The target is a toxin from Eubacteriales.

Target sequence: MINKYLEKIKKHITDKGFDFAGGREKNARFMREHGFNIDDITDILLDLNKEHYLDGPQKDHNKKLEGDVWKFKYDLELDTDLNILIYIKVRYNPPNELVCISFHEDEMYI

Starting binder sequence: QDLADVERLERAEERIRRVLRERGSLSGREADKLVRSYRFLFRRVLRAYENGEVRPENEEAYRERIERSTEFLSRVFGGGWRAYFL

Predicted complex (target, then binder):
């Protein structure tokens, strides 16, 4: 079930791209601290699989927003002694909309 | 900033050189992961240097690493390397 949704999300990214909530403080801080850009987010989203799945589908807390919210945790291994554990939240409303709402370090992973 | 990220980037470069030496190309999922790691480490080093976050005693080492990485990326990935790594 999750694999089929990931395939659809990845196809949407490839065909149409996605919107990123870069104005949210945690997202903005994370991007600055690690020097990430949108291409990095794209690369990581395209590397998601069922092992990264945390939760979803869920409705957004803002009931005006359509689509389902999906949550992932991605372990970016940069070296044997350096990992960045990234919390990822997307809202997917096919065929029109894919939004990466969260892309930042998970405060609860310690 | 200490020299840990400079050293990590050097090791990542050695790993890529090893794959090239042993396989002749960077194709495949494992090679893709190495290149991704190199890209993120290079950006961490570059960002720290450009933002003035490096201790004065380590600034030359960062600058030299950036120069070496630029040469490496140009040699391995060609003149278009910036589109993928910056």
């Amino acid at each position: 079930m999750i694999n089929k949704y990931l395939e659809k999300i990845k196809k949407h990214i490839t065909d149409k791209g996605f919107d990123f909530a870069g104005g949210r403080e945690k997202n903005a801080r994370f991007m600055r601290e690690h020097g990430f850009n949108i291409d990095d987010i794209t690369d990581i989203l395209l590397d998601l699989n069922k092992e990264h799945y945390l939760d979803g589908p869920q409705k957004d807390h803002n009931k005006k927003l359509e689509g389902d919210v999906w949550k992932f945790k991605y372990d970016l291994e940069l070296d044997t002694d350096l990992n960045i554990l990234i919390y990822i939240k997307v809202r997917y409303n096919p065929p029109n909309e894919l939004v990466c709402i969260s892309f930042h370090e998970d405060e609860m992973y310690i | 900033q200490d020299l840990a990220d400079v050293e990590r980037l050097e090791r990542a470069e050695e790993r890529i050189r090893r794959v090239l030496r042993e396989r002749g190309s960077l194709s495949g999922r494992e090679a893709d992961k190495l290149v991704r790691s190199y890209r993120f480490l290079f950006r961490r080093v570059l960002r720290a240097y450009e933002n003035g976050e490096v201790r004065p005693e380590n600034e030359e080492a960062y600058r030299e690493r950036i120069e070496r990485s630029t040469e490496f990326l140009s040699r391995v990935f060609g003149g278009g390397w910036r589109a993928y790594f910056l």

All structures and binding outcomes here are computed predictions, untested by experiment.

## Step 1: S37Q

Ser37, on the binder's second helix, hydrogen-bonds to the backbone of target Glu77 and rests against Leu78. What does the longer glutamine do here?

It is predicted to boost binding greatly, and this design becomes the baseline. Gln37 keeps both contacts, while binder Lys33 gains a salt bridge to target Glu77. Glutamine may reach the backbone more comfortably, though the contacts hardly explain so large a gain.

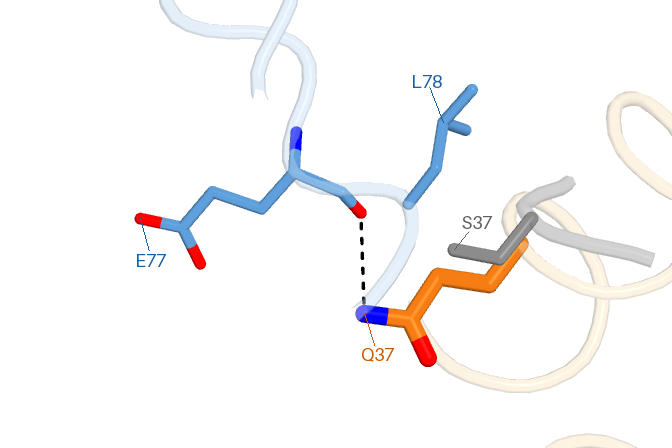
S37Q beside target Glu77 and Leu78, with the old side chain gray, the new one orange and target residues blue. Each close-up shows one of several predicted models, with close polar atoms joined by dashes; the discussion ignores those that don't recur across predictions.

## Step 2: R8S

On the binder's first helix, Arg8 lies against target Asp79 and Leu82 and forms a salt bridge with Asp81. How does a small serine compare?

The substitution is predicted to diminish binding and is dropped. Ser8 hydrogen-bonds to target Asp79, but the binder shifts. Losing arginine's reach and charge probably outweighs the new bond.

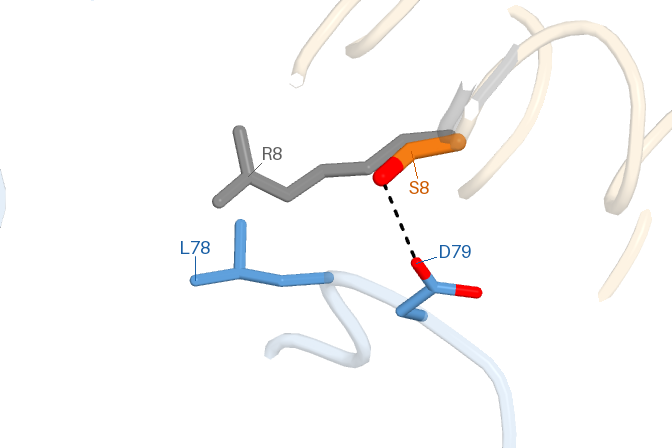
R8S near target Leu78 and Asp79, with the old binder overlaid on the new pose.

## Step 3: R36F

Binder Arg36, on the second helix, forms salt bridges with target Asp43 and Asp47. What happens when an aromatic ring replaces it?

Predicted binding gets a large boost, and the baseline now carries S37Q and R36F. The ring nestles against target Asp40, Asp43, Ile44 and Leu76. Binder Lys33 switches to target Asp47, and binder Phe40 trades target Asp40 and Leu76 for His34 and Ile84. Burying nonpolar surface likely pays more than the old salt bridges did.

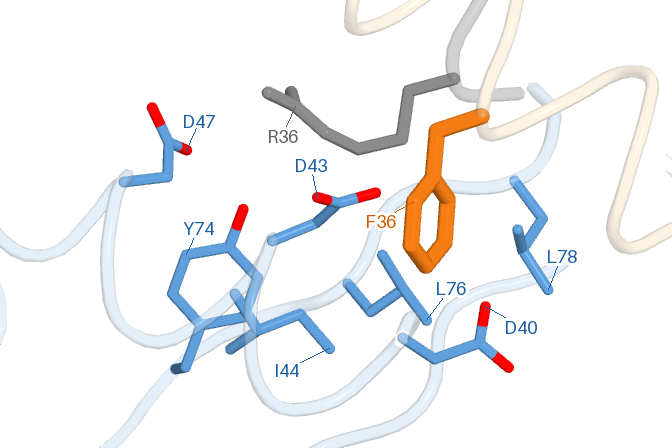
R36F among target Asp40, Asp43, Ile44, Asp47 and Leu76.

## Step 4: F36S

Binder Phe36 now touches target Asp40, Asp43, Ile44 and Leu76. What follows from changing it to serine?

This is predicted to diminish binding sharply, so phenylalanine stays. Ser36 makes no lasting contact, the pose moves, and binder Arg29 and Lys33 lose their salt bridges to target Asp47. Serine seems too small and polar to cover the patch.

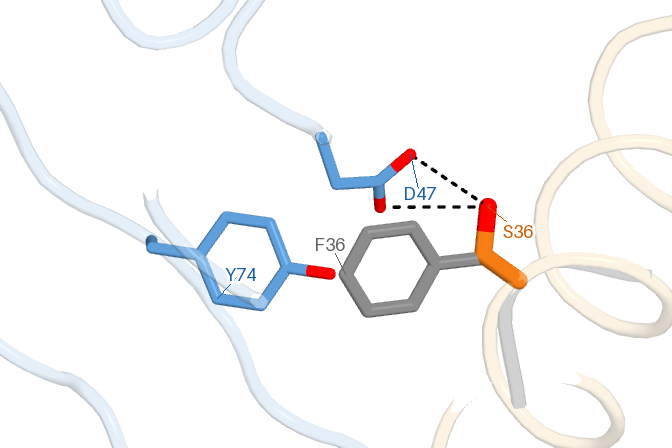
F36S with target Asp47 and Tyr74, the old binder overlaid on the new pose.

## Step 5: L41D

Leu41, on the binder's second helix, only grazes target Leu78 and Leu82. How does aspartate fare in its place?

Predicted binding is greatly diminished, and the baseline stands. No reliable pose emerges, so new contacts cannot be read. A negative charge plausibly sits badly beside two leucines on an already acidic surface.

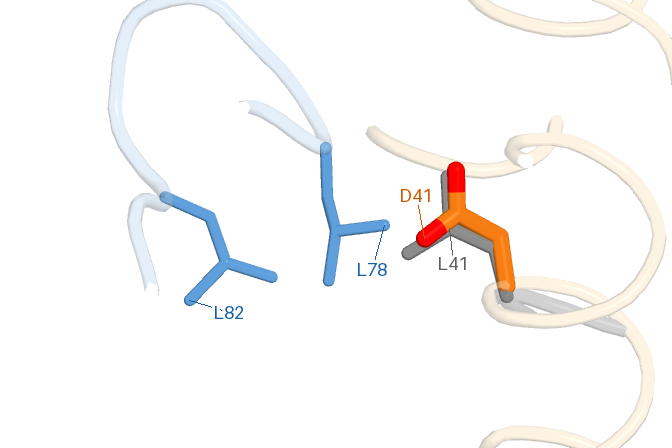
L41D near target Leu78 and Leu82, with the variant overlaid on the earlier design's pose.

## Step 6: R8L

Binder Arg8 both pairs with target Asp81 and leans on Asp79 and Leu82. What does nonpolar leucine make of this site?

The substitution is expected to diminish binding severely and is discarded. Leu8 still touches target Asp79 and Leu82, but the salt bridge is gone and the binder shifts. Packing alone appears insufficient here.

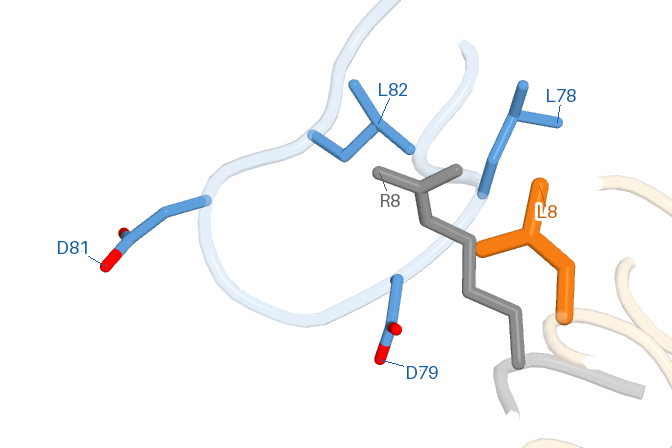
R8L beside target Asp79, Asp81 and Leu82.

## Step 7: R11W

Arg11, on the binder's first helix, forms a salt bridge with target Asp79. What if it becomes tryptophan?

Tryptophan greatly diminishes predicted binding, so arginine remains. Trp11 finds no stable partner, and in the altered pose binder Arg15 also loses its bridge to target Asp79. That aspartate probably anchors the first helix.

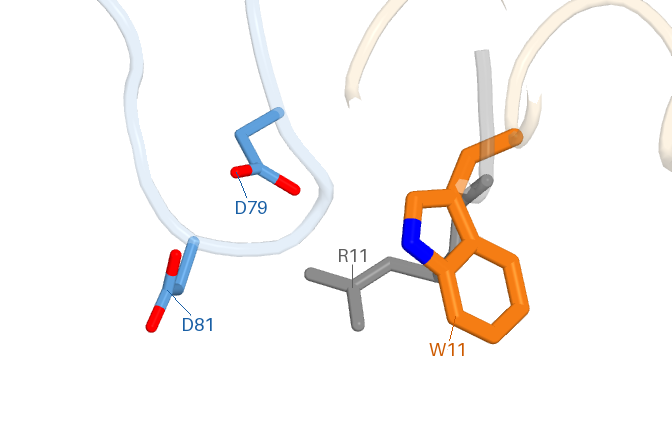
R11W near target Asp79 and Asp81.

## Step 8: R39Q

Binder Arg39, on the second helix, pairs with target Asp40 and Asp43. What is the effect of neutral glutamine?

Predicted binding is essentially unchanged, and the baseline is kept. Gln39 holds no steady contact, while binder Arg11 gains a bridge to target Asp81. The lost pairs may contribute little, or the new one may offset them.

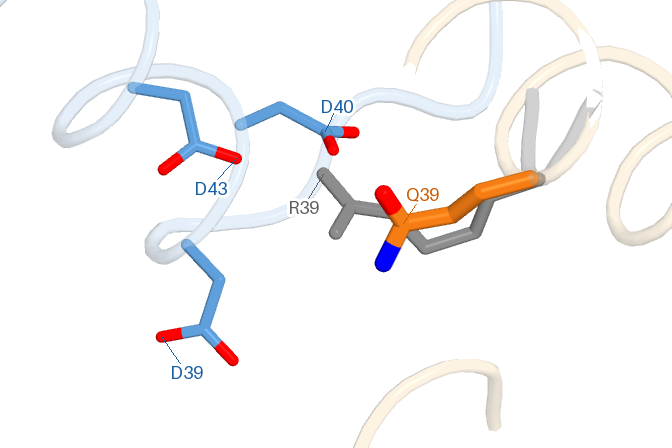
R39Q facing target Asp39, Asp40 and Asp43.

## Step 9: R11E

Binder Arg11 offers a positive charge to target Asp79. What comes of reversing it with glutamate?

The reversal is predicted to diminish binding steeply and is not adopted. Glu11 lies close to target Asp79, the pose changes, and binder Arg15 loses its bridge to that residue. Repulsion between the carboxylates is a likely cause.

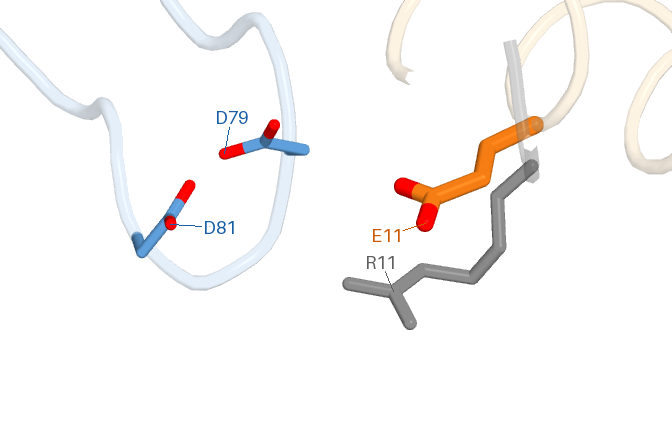
R11E beside target Asp79 and Asp81.

## Step 10: L41S

Binder Leu41 brushes target Leu78 and Leu82. How does small, uncharged serine do there?

Modelled binding is diminished, so leucine stays. Ser41 just reaches target Leu78, and the binder repositions, losing both bridges to target Asp47. Leucine may help seat the helix despite its light contact.

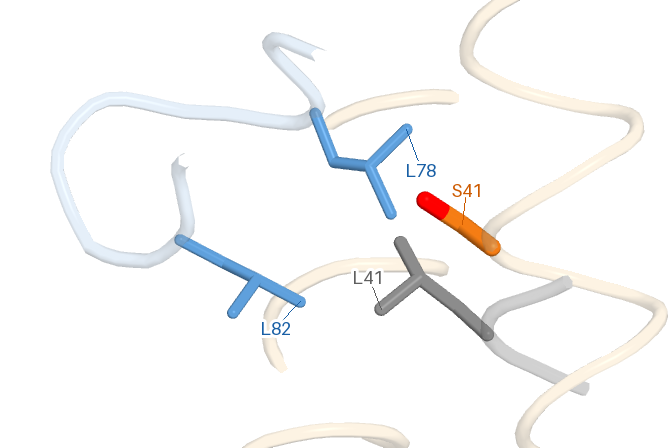
L41S next to target Leu78 and Leu82.

## Step 11: F40M

Phe40, on the binder's second helix, sits against the target's His34, Phe36, Leu78 and Ile84. What changes with flexible methionine?

The substitution is predicted to diminish binding greatly and is set aside. Met40 keeps target Phe36 and Leu78 and adds Asp40, but misses His34 and Ile84. A flat ring presumably fills this largely nonpolar site better.

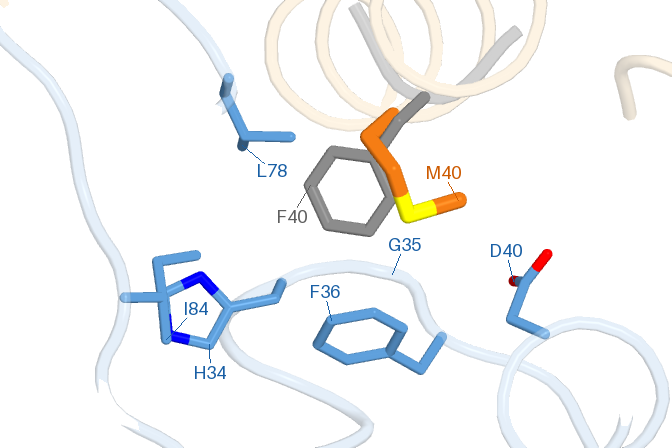
F40M among target His34, Phe36, Asp40, Leu78 and Ile84.

## Step 12: Q37K

Binder Gln37 hydrogen-bonds to the backbone of target Glu77 and contacts Leu78. How does positively charged lysine compare?

Lysine diminishes predicted binding, and glutamine is retained. Lys37 makes the same two contacts, so they leave the result unexplained. Its charge gains no salt bridge, even on this acidic target.

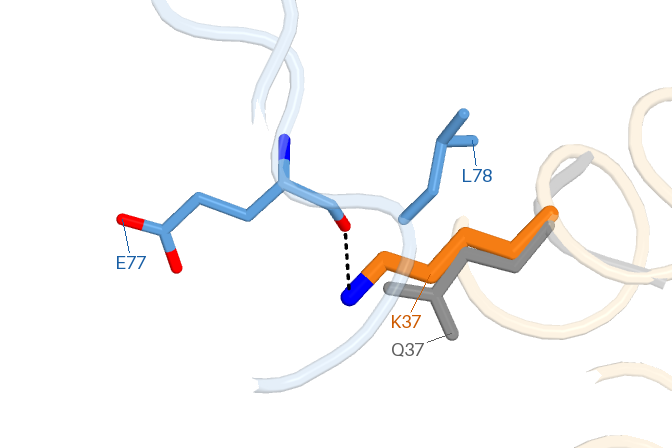
Q37K beside target Glu77 and Leu78.

## Step 13: R11M

Binder Arg11 reaches across to pair with target Asp79. What about methionine, which is long but neutral?

Binding is predicted to diminish, leaving the baseline in place. Met11 has no persistent contact, and the pose shifts. The penalty is milder than with tryptophan or glutamate, perhaps because methionine loses the bridge without adding bulk or repulsion.

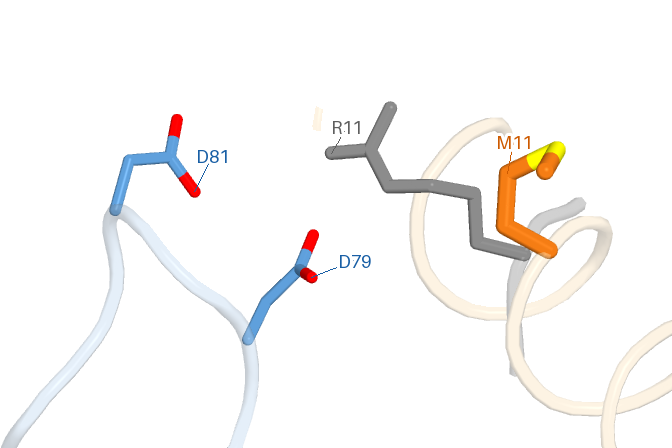
R11M near target Asp79 and Asp81.

## Step 14: F36T

Binder Phe36 spans target Asp40, Asp43, Ile44 and Leu76. What does short, branched threonine do in its place?

It strongly diminishes computed binding and is dropped. Thr36 makes no lasting contact, and binder Phe40 slips from target His34 and Ile84 back to Asp40 and Leu76. This suggests that the ring at position 36 also positions its neighbor.

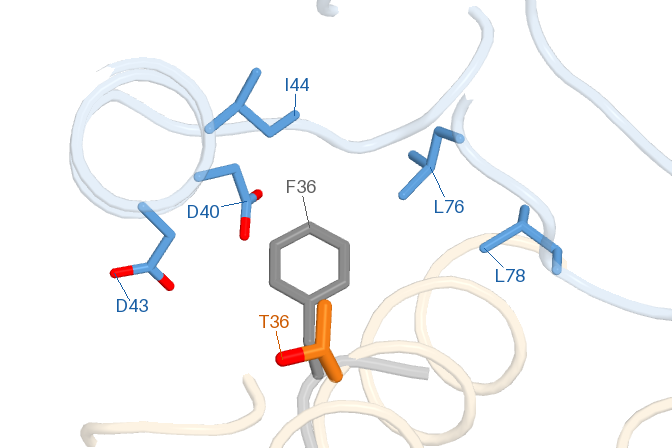
F36T facing target Asp40, Asp43, Ile44 and Leu76.

## Step 15: R8Q

Binder Arg8 engages target Asp79, Asp81 and Leu82. How does polar but uncharged glutamine fare?

Expected binding is much diminished, so Arg8 stays. Gln8 touches only target Asp79 in a shifted pose. Serine, leucine and glutamine all lose the bridge to target Asp81, pointing to a need for charge, though it is unclear why serine costs least.

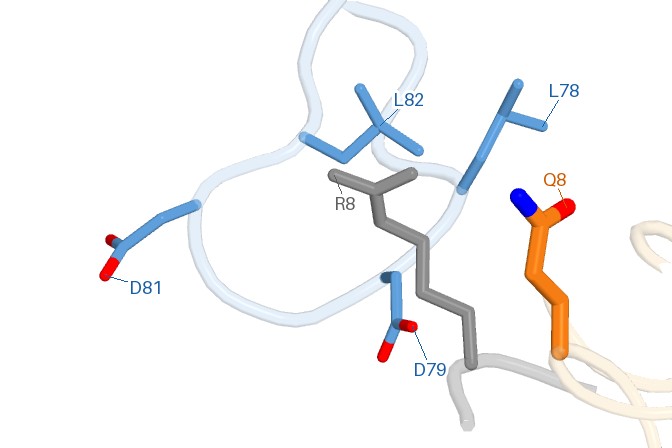
R8Q beside target Asp79, Asp81 and Leu82.

## Step 16: F40W

Binder Phe40 contacts the target's His34, Phe36, Leu78 and Ile84. What happens with tryptophan's larger ring system?

The substitution is predicted to diminish binding heavily and is not kept. Trp40 gives up target His34 and Ile84 for Asp40, Ile44 and Leu76, and both bridges to target Asp47 disappear. It probably intrudes on the patch that binder Phe36 occupies.

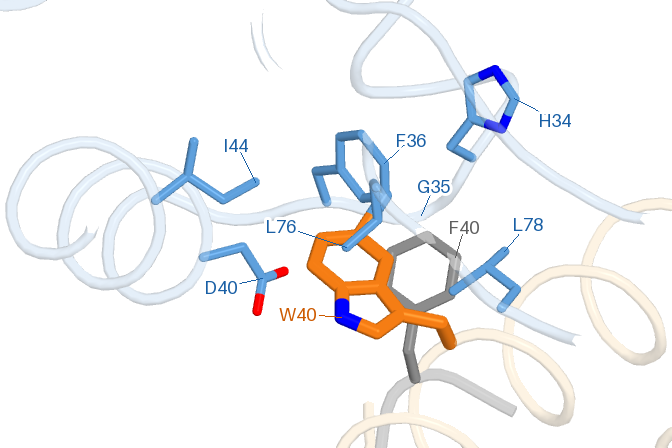
F40W among target His34, Phe36, Asp40, Ile44, Leu76 and Leu78.

## Step 17: F36L

Binder Phe36 covers target Ile44 and Leu76 along with Asp40 and Asp43. How does leucine, also hydrophobic, compare?

Predicted binding diminishes sharply, and the baseline holds. Leu36 reaches only target Leu76, and binder Phe40 again leaves target His34 and Ile84. The site appears to need the ring's breadth as well as its hydrophobicity.

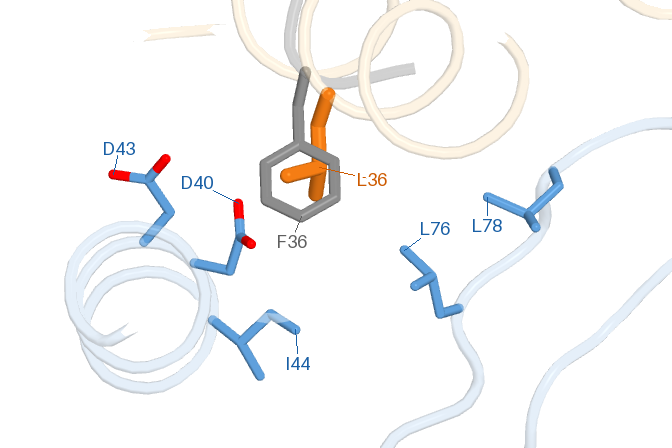
F36L facing target Asp40, Asp43, Ile44 and Leu76.

## Step 18: L41N

Binder Leu41 lightly touches target Leu78 and Leu82. What does asparagine's amide bring?

It is predicted to diminish binding greatly, so leucine remains. Asn41 hydrogen-bonds to the backbone of target Leu78, but the binder shifts and loses salt bridges to target Asp81 and Asp47. Together with aspartate and serine, this suggests that the position prefers a nonpolar side chain.

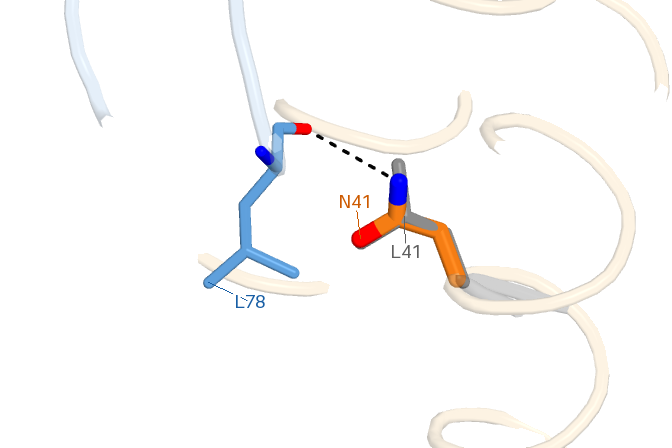
L41N beside target Leu78, with the old binder overlaid on the new pose.

## What this target wants

The best design carries S37Q and R36F, which together are predicted to boost binding greatly over the start.

Final binder sequence: QDLADVERLERAEERIRRVLRERGSLSGREADKLVFQYRFLFRRVLRAYENGEVRPENEEAYRERIERSTEFLSRVFGGGWRAYFL

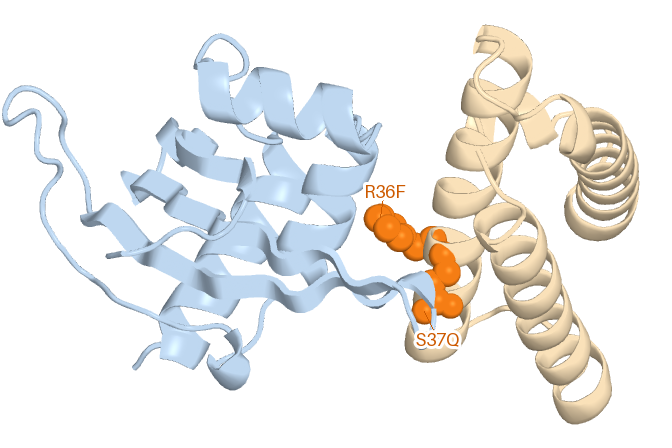
The final complex, with the target pale blue, the binder pale orange and the S37Q and R36F side chains as orange spheres.

The predictions favor a nonpolar center flanked by positive charges. On the binder's second helix, phenylalanine at position 36 covers target Ile44 and Leu76, and another at position 40 meets the target's His34, Phe36, Leu78 and Ile84. Beside them, glutamine is preferred at binder position 37, bonding to the backbone of target Glu77, and leucine at position 41.

On the first helix, the predictions favor keeping binder Arg8 and Arg11, paired with target Asp81 and Asp79 respectively. Binder Arg15, Arg29, Lys33 and Arg43 also meet target aspartates but are not tested by substitution, while binder Arg39 can become glutamine with little predicted effect.

The changes to avoid, by these predictions, are smaller side chains at binder position 36, a more flexible or bulkier one at 40, lysine at 37, polar residues at 41, and loss of positive charge at 8 or 11.